Q: The target is a bacterial NIF system FeS cluster assembly NifU N-terminal domain-containing protein.

Target sequence: MDLYAENILDHYRHPRHKKPATRHPPFDSVHSRQPETIVHTEANLSCGDEISISLNIKDDRITEIFWDGTGCAISQAAMSMLSEELHGKTMTEIEALTPQNIYDSLGVPIGPRRAKCALLGLLTLKNTLRTHKGVDHVSWARLIALHNH

Starting minibinder: SRELERAVRRDLRAEVAKFIREARAEGLEPSEAQINALLRIVDAYVRIFRRRAKGVKSPQEGVNLYLYVKFKGMLAIDELADRITENLRREAQ

Predicted structure:
């Protein structure tokens, strides 16, 4: 039994923090005080995968995350695992995330053919925050080239 | 079940077809021998599913087995496909 593959499939079958986009926080919160809700969507056009992320931010920290999307087991599980790590993180901590952090979470070998599947959630997250900050989005090429120091 | 076995074969053959399209879009042509090696992986994983399906006791176990075998087969196809691509790129230099 391959425990890494089983964990990926558990996250695929039981995704954490995944909700239809119509149920993401601005629609559920009438009494939130000064929430900043940011929504962004990215797609991997080569296979048709798509991920949307909604973030609530307070005091420069993520207080809630929801996501939705379609895709393969790798893209969905990577987003599910990433979503579990986001509560309380600052925007600076999110910008510090790299592809290797995602590959380590998955625990299976990710070759060039699957890099976009694995990284779609991370791309969407970084660009959600960059939309919020009013700065240019990161491209696929730039994201894939990031590495730990 | 036979429906899930056909789905394993269909889905893994689709992964091979996707690789071939991607290689050709890059100007690379996988050989017949390279394509056949990928198709042997498909056949191997269909056989693994067929053998393990004999012990399945519920429809849910069958779906879980299908997802597991399909996922493992995809990873095996990816590994060989990456080597084929690397070799084809070297030949094109």
């Amino acid at each position: 039994m391959d425990l890494y593959a089983e964990n990926i499939l558990d996250h695929y079958r039981h995704p954490r923090h995944k909700k239809p986009a119509t149920r993401h926080p601005p629609f559920d919160s009438v009494h939130s005080r000064q929430p900043e809700t940011i929504v962004h969507t990215e797609a991997n056009l080569s296979c048709g995968d798509e991920i949307s992320i909604s973030l609530n931010i307070k005091d420069d920290r993520i207080t809630e995350i929801f996501w939705d999307g379609t895709g393969c087991a790798i893209s969905q599980a990577a987003m599910s695992m990433l979503s579990e790590e986001l509560h309380g993180k600052t925007m600076t901590e999110i910008e510090a995330l790299t592809p290797q952090n995602i590959y380590d979470s998955l625990g299976v070998p990710i070759g060039p053919r699957r890099a976009k599947c694995a990284l779609l959630g991370l791309l969407t997250l970084k660009n959600t925050l960059r939309t919020h900050k009013g700065v240019d989005h990161v491209s696929w090429a730039r994201l894939i080239a990031l590495h730990n120091h | 079940s036979r429906e899930l076995e056909r789905a394993v074969r269909r889905d893994l053959r689709a992964e091979v077809a996707k690789f071939i399209r991607e290689a050709r879009a890059e100007g690379l042509e996988p050989s017949e021998a390279q394509i056949n090696a990928l198709l042997r992986i498909v056949d191997a994983y269909v056989r693994i599913f067929r053998r393990r399906a004999k012990g399945v006791k519920s429809p849910q176990e069958g779906v879980n087995l299908y997802l597991y075998v399909k996922f493992k087969g995809m990873l095996a196809i990816d590994e060989l496909a990456d080597r084929i691509t690397e070799n084809l790129r070297r030949e094109a230099q």

A: All structures and binding outcomes here are computed predictions, not laboratory measurements.

Q: The first trial puts valine in place of the binder's Phe71, glutamine in place of Lys72 and tryptophan in place of Asp82. What happens?

A: Phe71 nestles among target Ala5, Ile8, Leu9, Ala73 and Ile74, Lys72 forms a salt bridge with target Asp2, and Asp82 rests against target Arg113. Computed binding goes down sharply. No reliable complex emerges. Valine may be too small for that nonpolar patch, though any of the changes could be responsible.

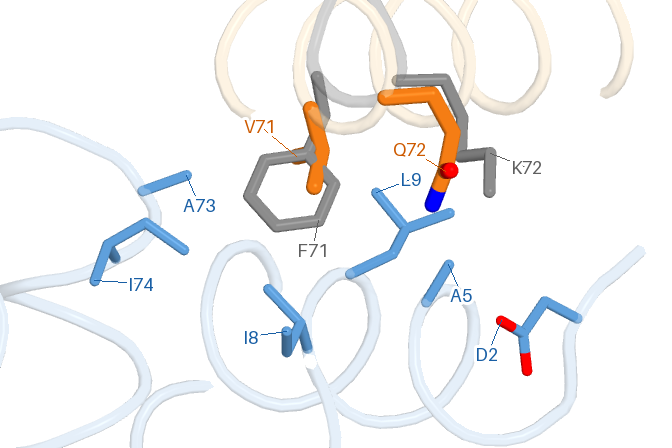
Valine in place of Phe71 and glutamine in place of Lys72 near target Asp2, Ile8 and Ile74, with old side chains gray, new ones orange and target residues blue. Only one of the repeated predictions is pictured each time, with dashes for its possible hydrogen bonds; the text follows the consensus of the predictions, so the two can differ.

Q: What about aspartate in place of Glu15 and glutamate in place of Asp78?

A: Both original residues pair with target Arg114, and Asp78 also with Arg113. The design ranks lower, and its placement is uncertain. Since the charges are preserved, side-chain length probably matters at one or both positions.

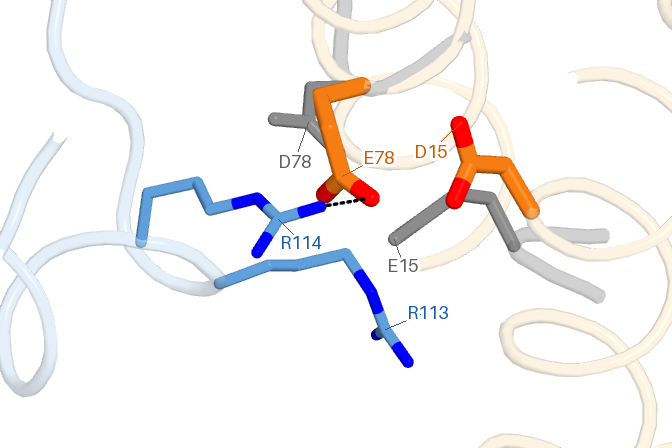
Aspartate in place of Glu15 and glutamate in place of Asp78, beside target Arg113 and Arg114.

Q: And arginine in place of Glu22, glutamine in place of Tyr68 and leucine in place of Ala81?

A: Glu22 forms a salt bridge with target Arg113, which Ala81 also touches. Tyr68 lies against target Glu6 and Leu9 and hydrogen-bonds to the Asp2 backbone. The predicted loss is large, with no dependable structure to inspect. Charge repulsion and the missing ring are both plausible causes.

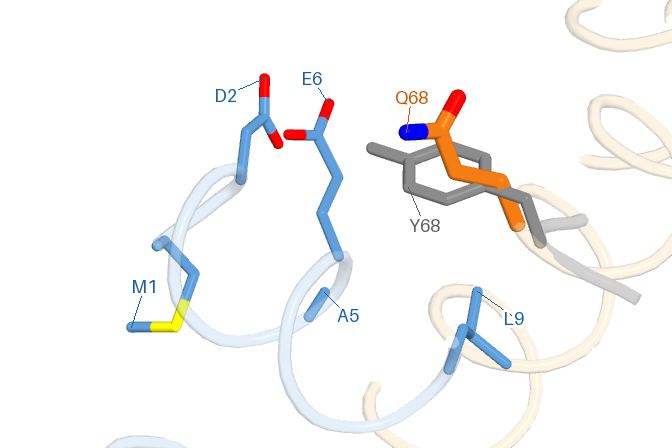
Glutamine in place of Tyr68, near target Asp2, Glu6 and Leu9.

Q: What does isoleucine in place of Val56 do?

A: Val56 sits in a binder loop without lasting target contact. Computed binding is essentially unchanged, so the starting design remains the current lead. Isoleucine does not engage the target either, which probably explains the indifference.

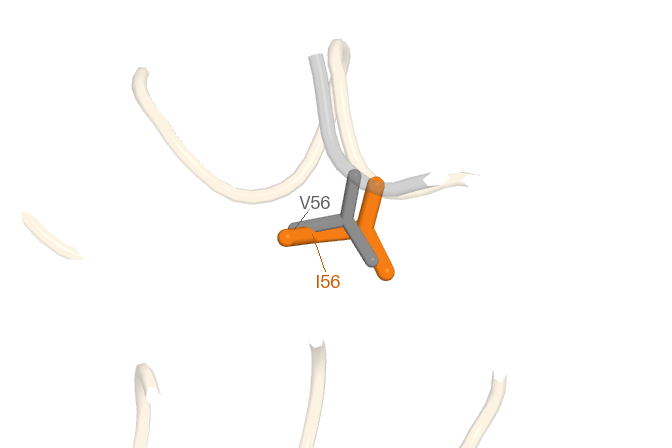
Isoleucine in place of Val56, with no target residue close enough to draw.

Q: How about aspartate in place of Met74?

A: Met74, on the binder's third helix, leans against target Ile74 and Arg114. The design ranks about level, and the change is not kept. Aspartate forms a salt bridge with Arg114 but gives up Ile74, while binder Tyr68 loses target Glu6. These effects may cancel.

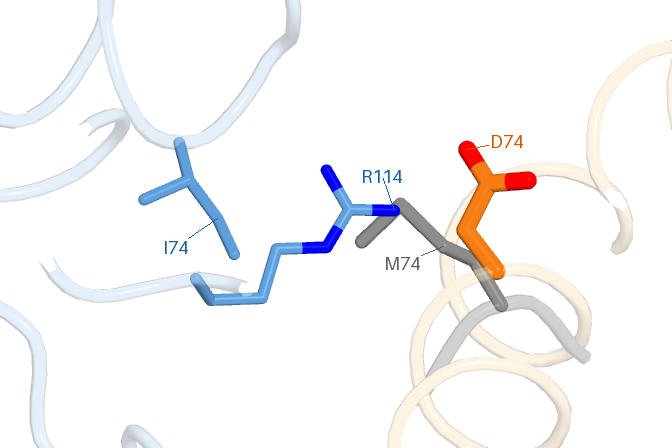
Aspartate in place of Met74, beside target Ile74 and Arg114.

Q: And tyrosine in place of Asn64?

A: Asn64, also on the third helix, only grazes target Arg13. The modelled interaction gets much stronger, making this the current lead. Tyrosine lies against target Leu9 and Arg13, so its broad ring probably covers surface that the short, polar asparagine leaves open.

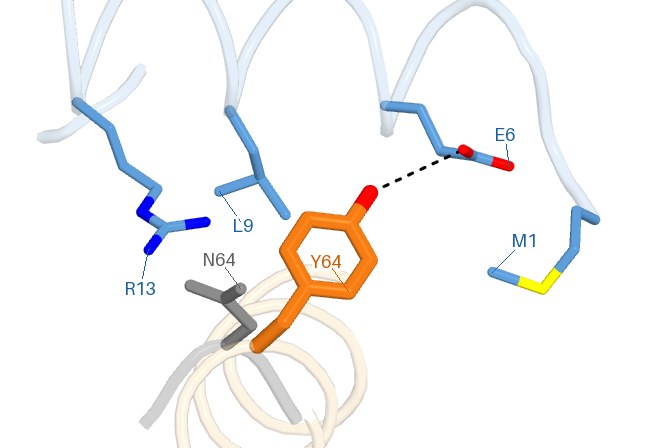
Tyrosine in place of Asn64, near target Leu9 and Arg13.

Q: What follows from leucine in place of Lys18 and tryptophan in place of Tyr68?

A: Lys18, on the first helix, holds its positive charge near target Arg113 and Arg114, while Tyr68 contacts target Glu6 and Leu9. This ranks far lower than the current lead. Leucine skims Arg113, and tryptophan spreads over target Asp2, Ala5, Glu6 and Leu9. Those contacts do not explain the drop.

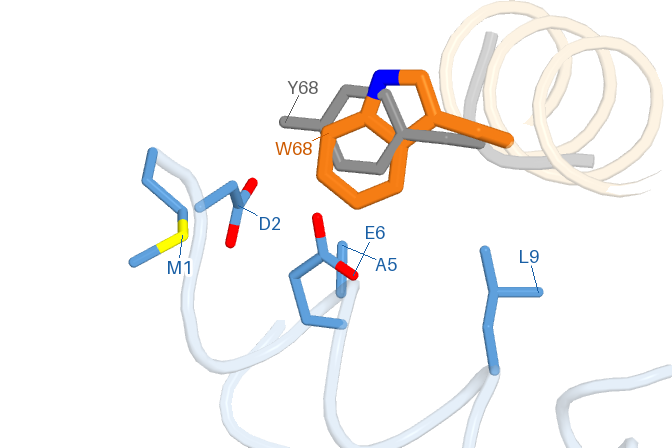
Tryptophan in place of Tyr68, near target Asp2, Ala5, Glu6 and Leu9.

Q: And isoleucine in place of Lys18 with tryptophan in place of Met74?

A: Lys18 neighbours the same arginines, and Met74 touches target Ile74 and Arg114. There is a large predicted loss. Isoleucine makes no persistent contact, while tryptophan keeps methionine's partners. Its bulk may fit poorly, but neither change is tested alone.

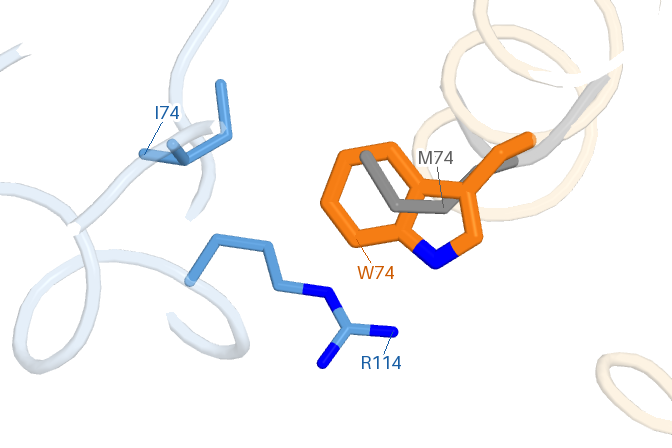
Tryptophan in place of Met74, beside target Ile74 and Arg114.

Q: How does aspartate in place of Leu67 fare?

A: Leu67, on the third helix, rests against target Arg13. Computed binding goes down. Aspartate forms a salt bridge with Arg13, which in this setting may not repay the cost of removing water from the charges and losing leucine's packing.

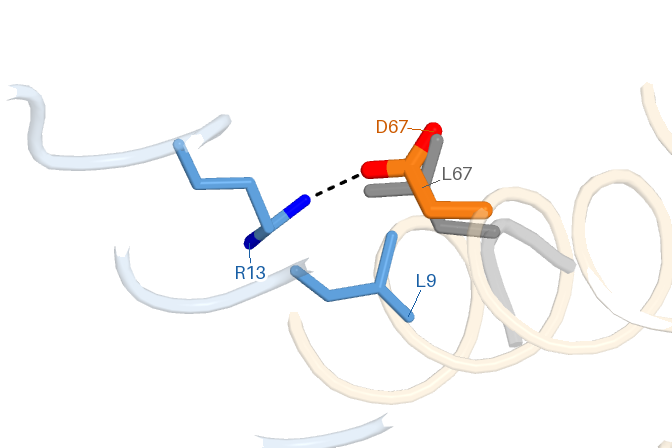
Aspartate in place of Leu67, near target Leu9 and Arg13.

Q: What about asparagine in place of Tyr64 and tyrosine in place of Asp82?

A: Tyr64 covers target Leu9 and Arg13, and Asp82 touches target Arg113. The modelled interaction gets much weaker. Asparagine hardly reaches Arg13, and the new tyrosine settles against target Pro112. Undoing the earlier gain at position 64 likely accounts for much of this, though position 82 may contribute.

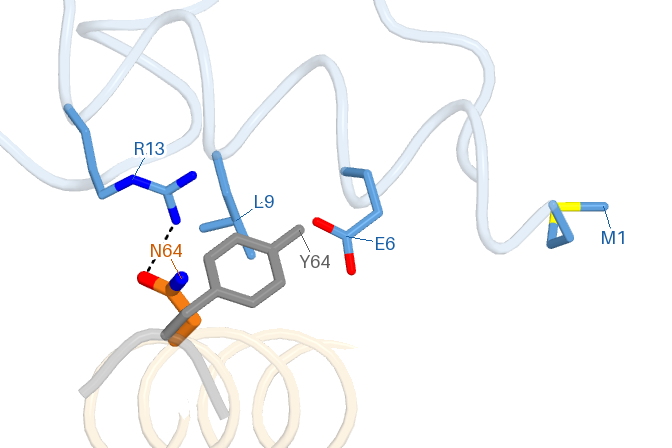
Asparagine in place of Tyr64, near target Leu9 and Arg13.

Q: And glutamine in place of Lys18 with glutamate in place of Gln60?

A: Lys18 sits near target Arg113 and Arg114, while Gln60, on the third helix, has no regular target partner. The result is a predicted gain, and both changes enter the current lead. Neither new residue holds a target contact, but binder Asp82 now reaches target Pro112. Relief of charge repulsion may help, although that cannot be separated from the change at 60, and the earlier pairs that remove Lys18 rank far lower.

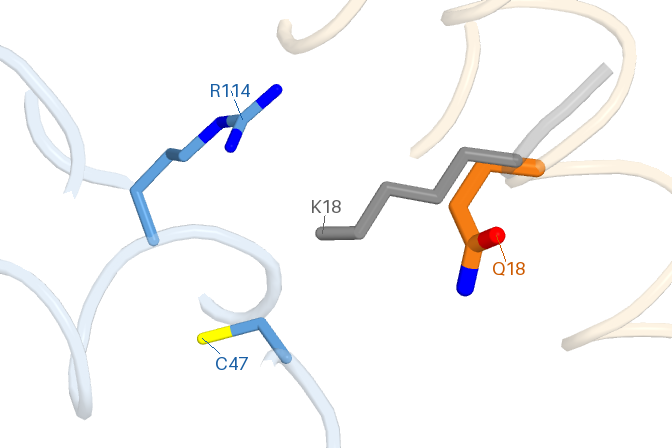
Glutamine in place of Lys18, near target Cys47 and Arg114.

Q: What does aspartate in place of Leu67 do in this background?

A: Here Leu67 only brushes target Leu9 and Arg13. The design ranks lower. The salt bridge to Arg13 appears again, but binder Tyr68, Lys72 and Asp82 lose their packing against target Glu6, Asp2 and Pro112, respectively. That suggests an unfavorable shift in how the helix sits.

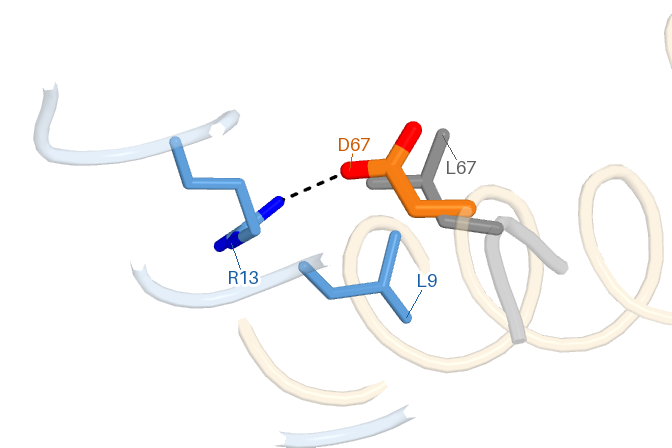
Aspartate in place of Leu67, beside target Leu9 and Arg13.

Q: How about phenylalanine in place of Arg52 and proline in place of Tyr68?

A: Arg52, on the second helix, grazes target Met1. Tyr68 contacts target Met1, Asp2, Glu6 and Leu9, with a hydrogen bond to the Asp2 backbone. Computed binding goes down steeply. Phenylalanine finds no lasting partner, proline keeps only Leu9, and binder Tyr64, Lys72 and Leu75 all lose packing. Proline probably distorts the helix as well as removing the ring.

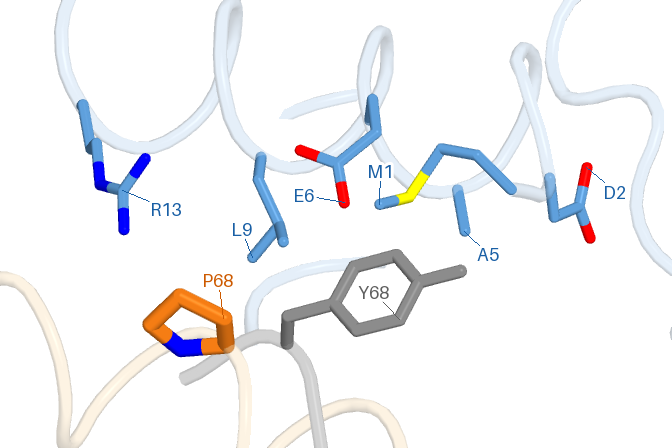
Proline in place of Tyr68, near target Met1, Asp2, Glu6 and Leu9.

Q: And proline in place of both Leu67 and Asp82?

A: Leu67 lightly contacts target Leu9 and Arg13, and Asp82 lies against target Pro112 and Arg113. A large predicted loss follows, with no trustworthy bound arrangement. Proline lacks the backbone hydrogen that helical bonding needs, so the third helix is probably disrupted.

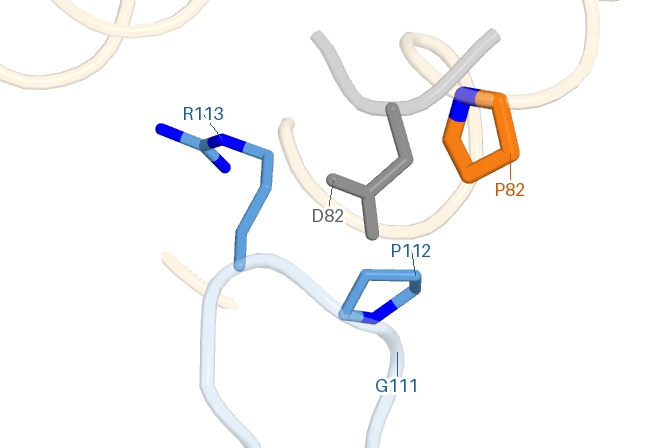
Proline in place of Asp82, near target Gly111, Pro112 and Arg113.

Q: What happens with arginine in place of Lys54, aspartate in place of Leu67 and leucine in place of Phe71?

A: Lys54, on the second helix, has no stable target contact. Leu67 skims target Leu9 and Arg13, and Phe71 sits among target Ala5, Ile8, Ala73 and Ile74. Computed binding goes up, and all three changes join the current lead.

Arg54 stays unengaged, Asp67 pairs with Arg13 and also presses against Leu9, and Leu71 trades Ala73 for Leu9. Binder Gln18 gains a hydrogen bond to the target's Ser46 backbone and binder Asp78 settles against target Arg113, while binder Phe19, Tyr68 and Lys72 lose some packing. Since Asp67 alone ranks lower twice, the smaller Leu71 may let the helix sit in a way that suits it, but no trial isolates this.

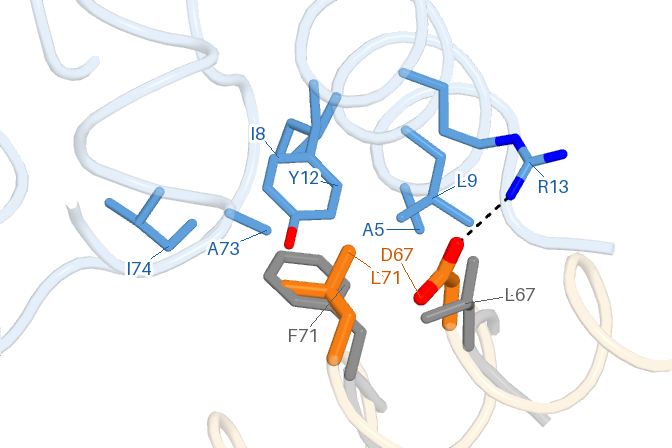
Leucine in place of Phe71 and aspartate in place of Leu67, near target Ile8, Leu9, Arg13 and Ile74.

Q: And arginine in place of Glu15 with phenylalanine in place of Asp67?

A: Glu15 forms salt bridges with target Arg113 and Arg114, plus a backbone hydrogen bond to Arg113. Asp67 engages target Leu9 and Arg13. The modelled interaction gets far weaker. Arg15 scarcely meets Arg113, and Phe67 touches target Leu9 and Tyr12 but loses Arg13. Elsewhere, the Ser46 hydrogen bond disappears, and Arg113 pairs with binder Asp82 instead of Asp78. A positive charge facing the arginines is a likely cause, though losing Asp67 may matter too.

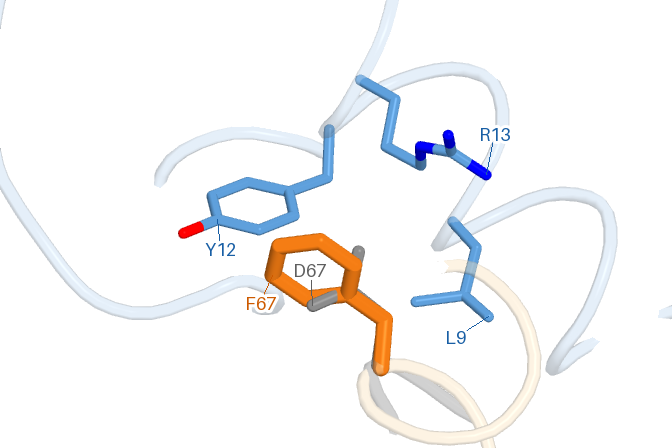
Phenylalanine in place of Asp67, near target Leu9, Tyr12 and Arg13.

Q: Which design is best overall?

A: It carries Gln18, Arg54, Glu60, Tyr64, Asp67 and Leu71. Its interface is confidently predicted, and it ranks far higher than the start.

Final sequence: SRELERAVRRDLRAEVAQFIREARAEGLEPSEAQINALLRIVDAYVRIFRRRARGVKSPEEGVYLYDYVKLKGMLAIDELADRITENLRREAQ

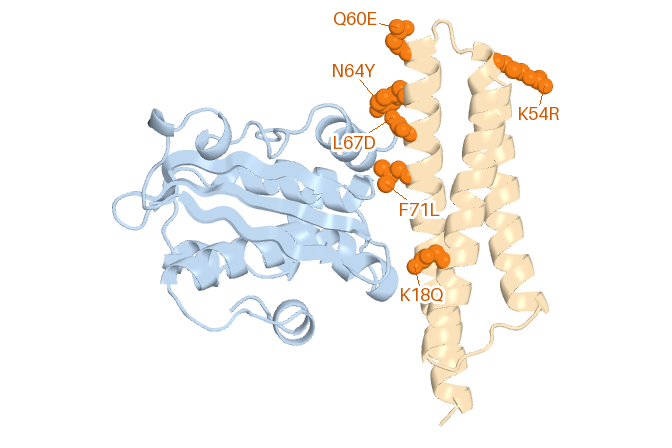
The final complex, with the target pale blue, the binder pale orange and side chains that differ from the start as orange spheres.

Q: What does this target want from a binder?

A: The predictions favor an unbroken third helix with a largely nonpolar face: Tyr64 and Tyr68 against target Leu9, Leu71 among target Ala5, Ile8, Leu9 and Ile74, and Leu75 on target Val108. Tyrosine at 64 is the only predicted gain traced to a single change.

They also favor matched charges. Binder Glu15, Glu22 and Asp78 pair with the target's Arg113 and Arg114 patch, with binder Asp82 and neutral Gln18 nearby. Binder Lys72 meets target Asp2, and Asp67 meets target Arg13, though that aspartate is favored only alongside Leu71 and Arg54. Binder position 74 accepts methionine or aspartate.

Judging from combined changes, the predictions disfavor prolines in the third helix, arginine at 15 or 22, swapping the acid lengths at 15 and 78, and replacing Tyr68 or Asp82. An added salt bridge or a bigger ring does not by itself ensure a predicted gain.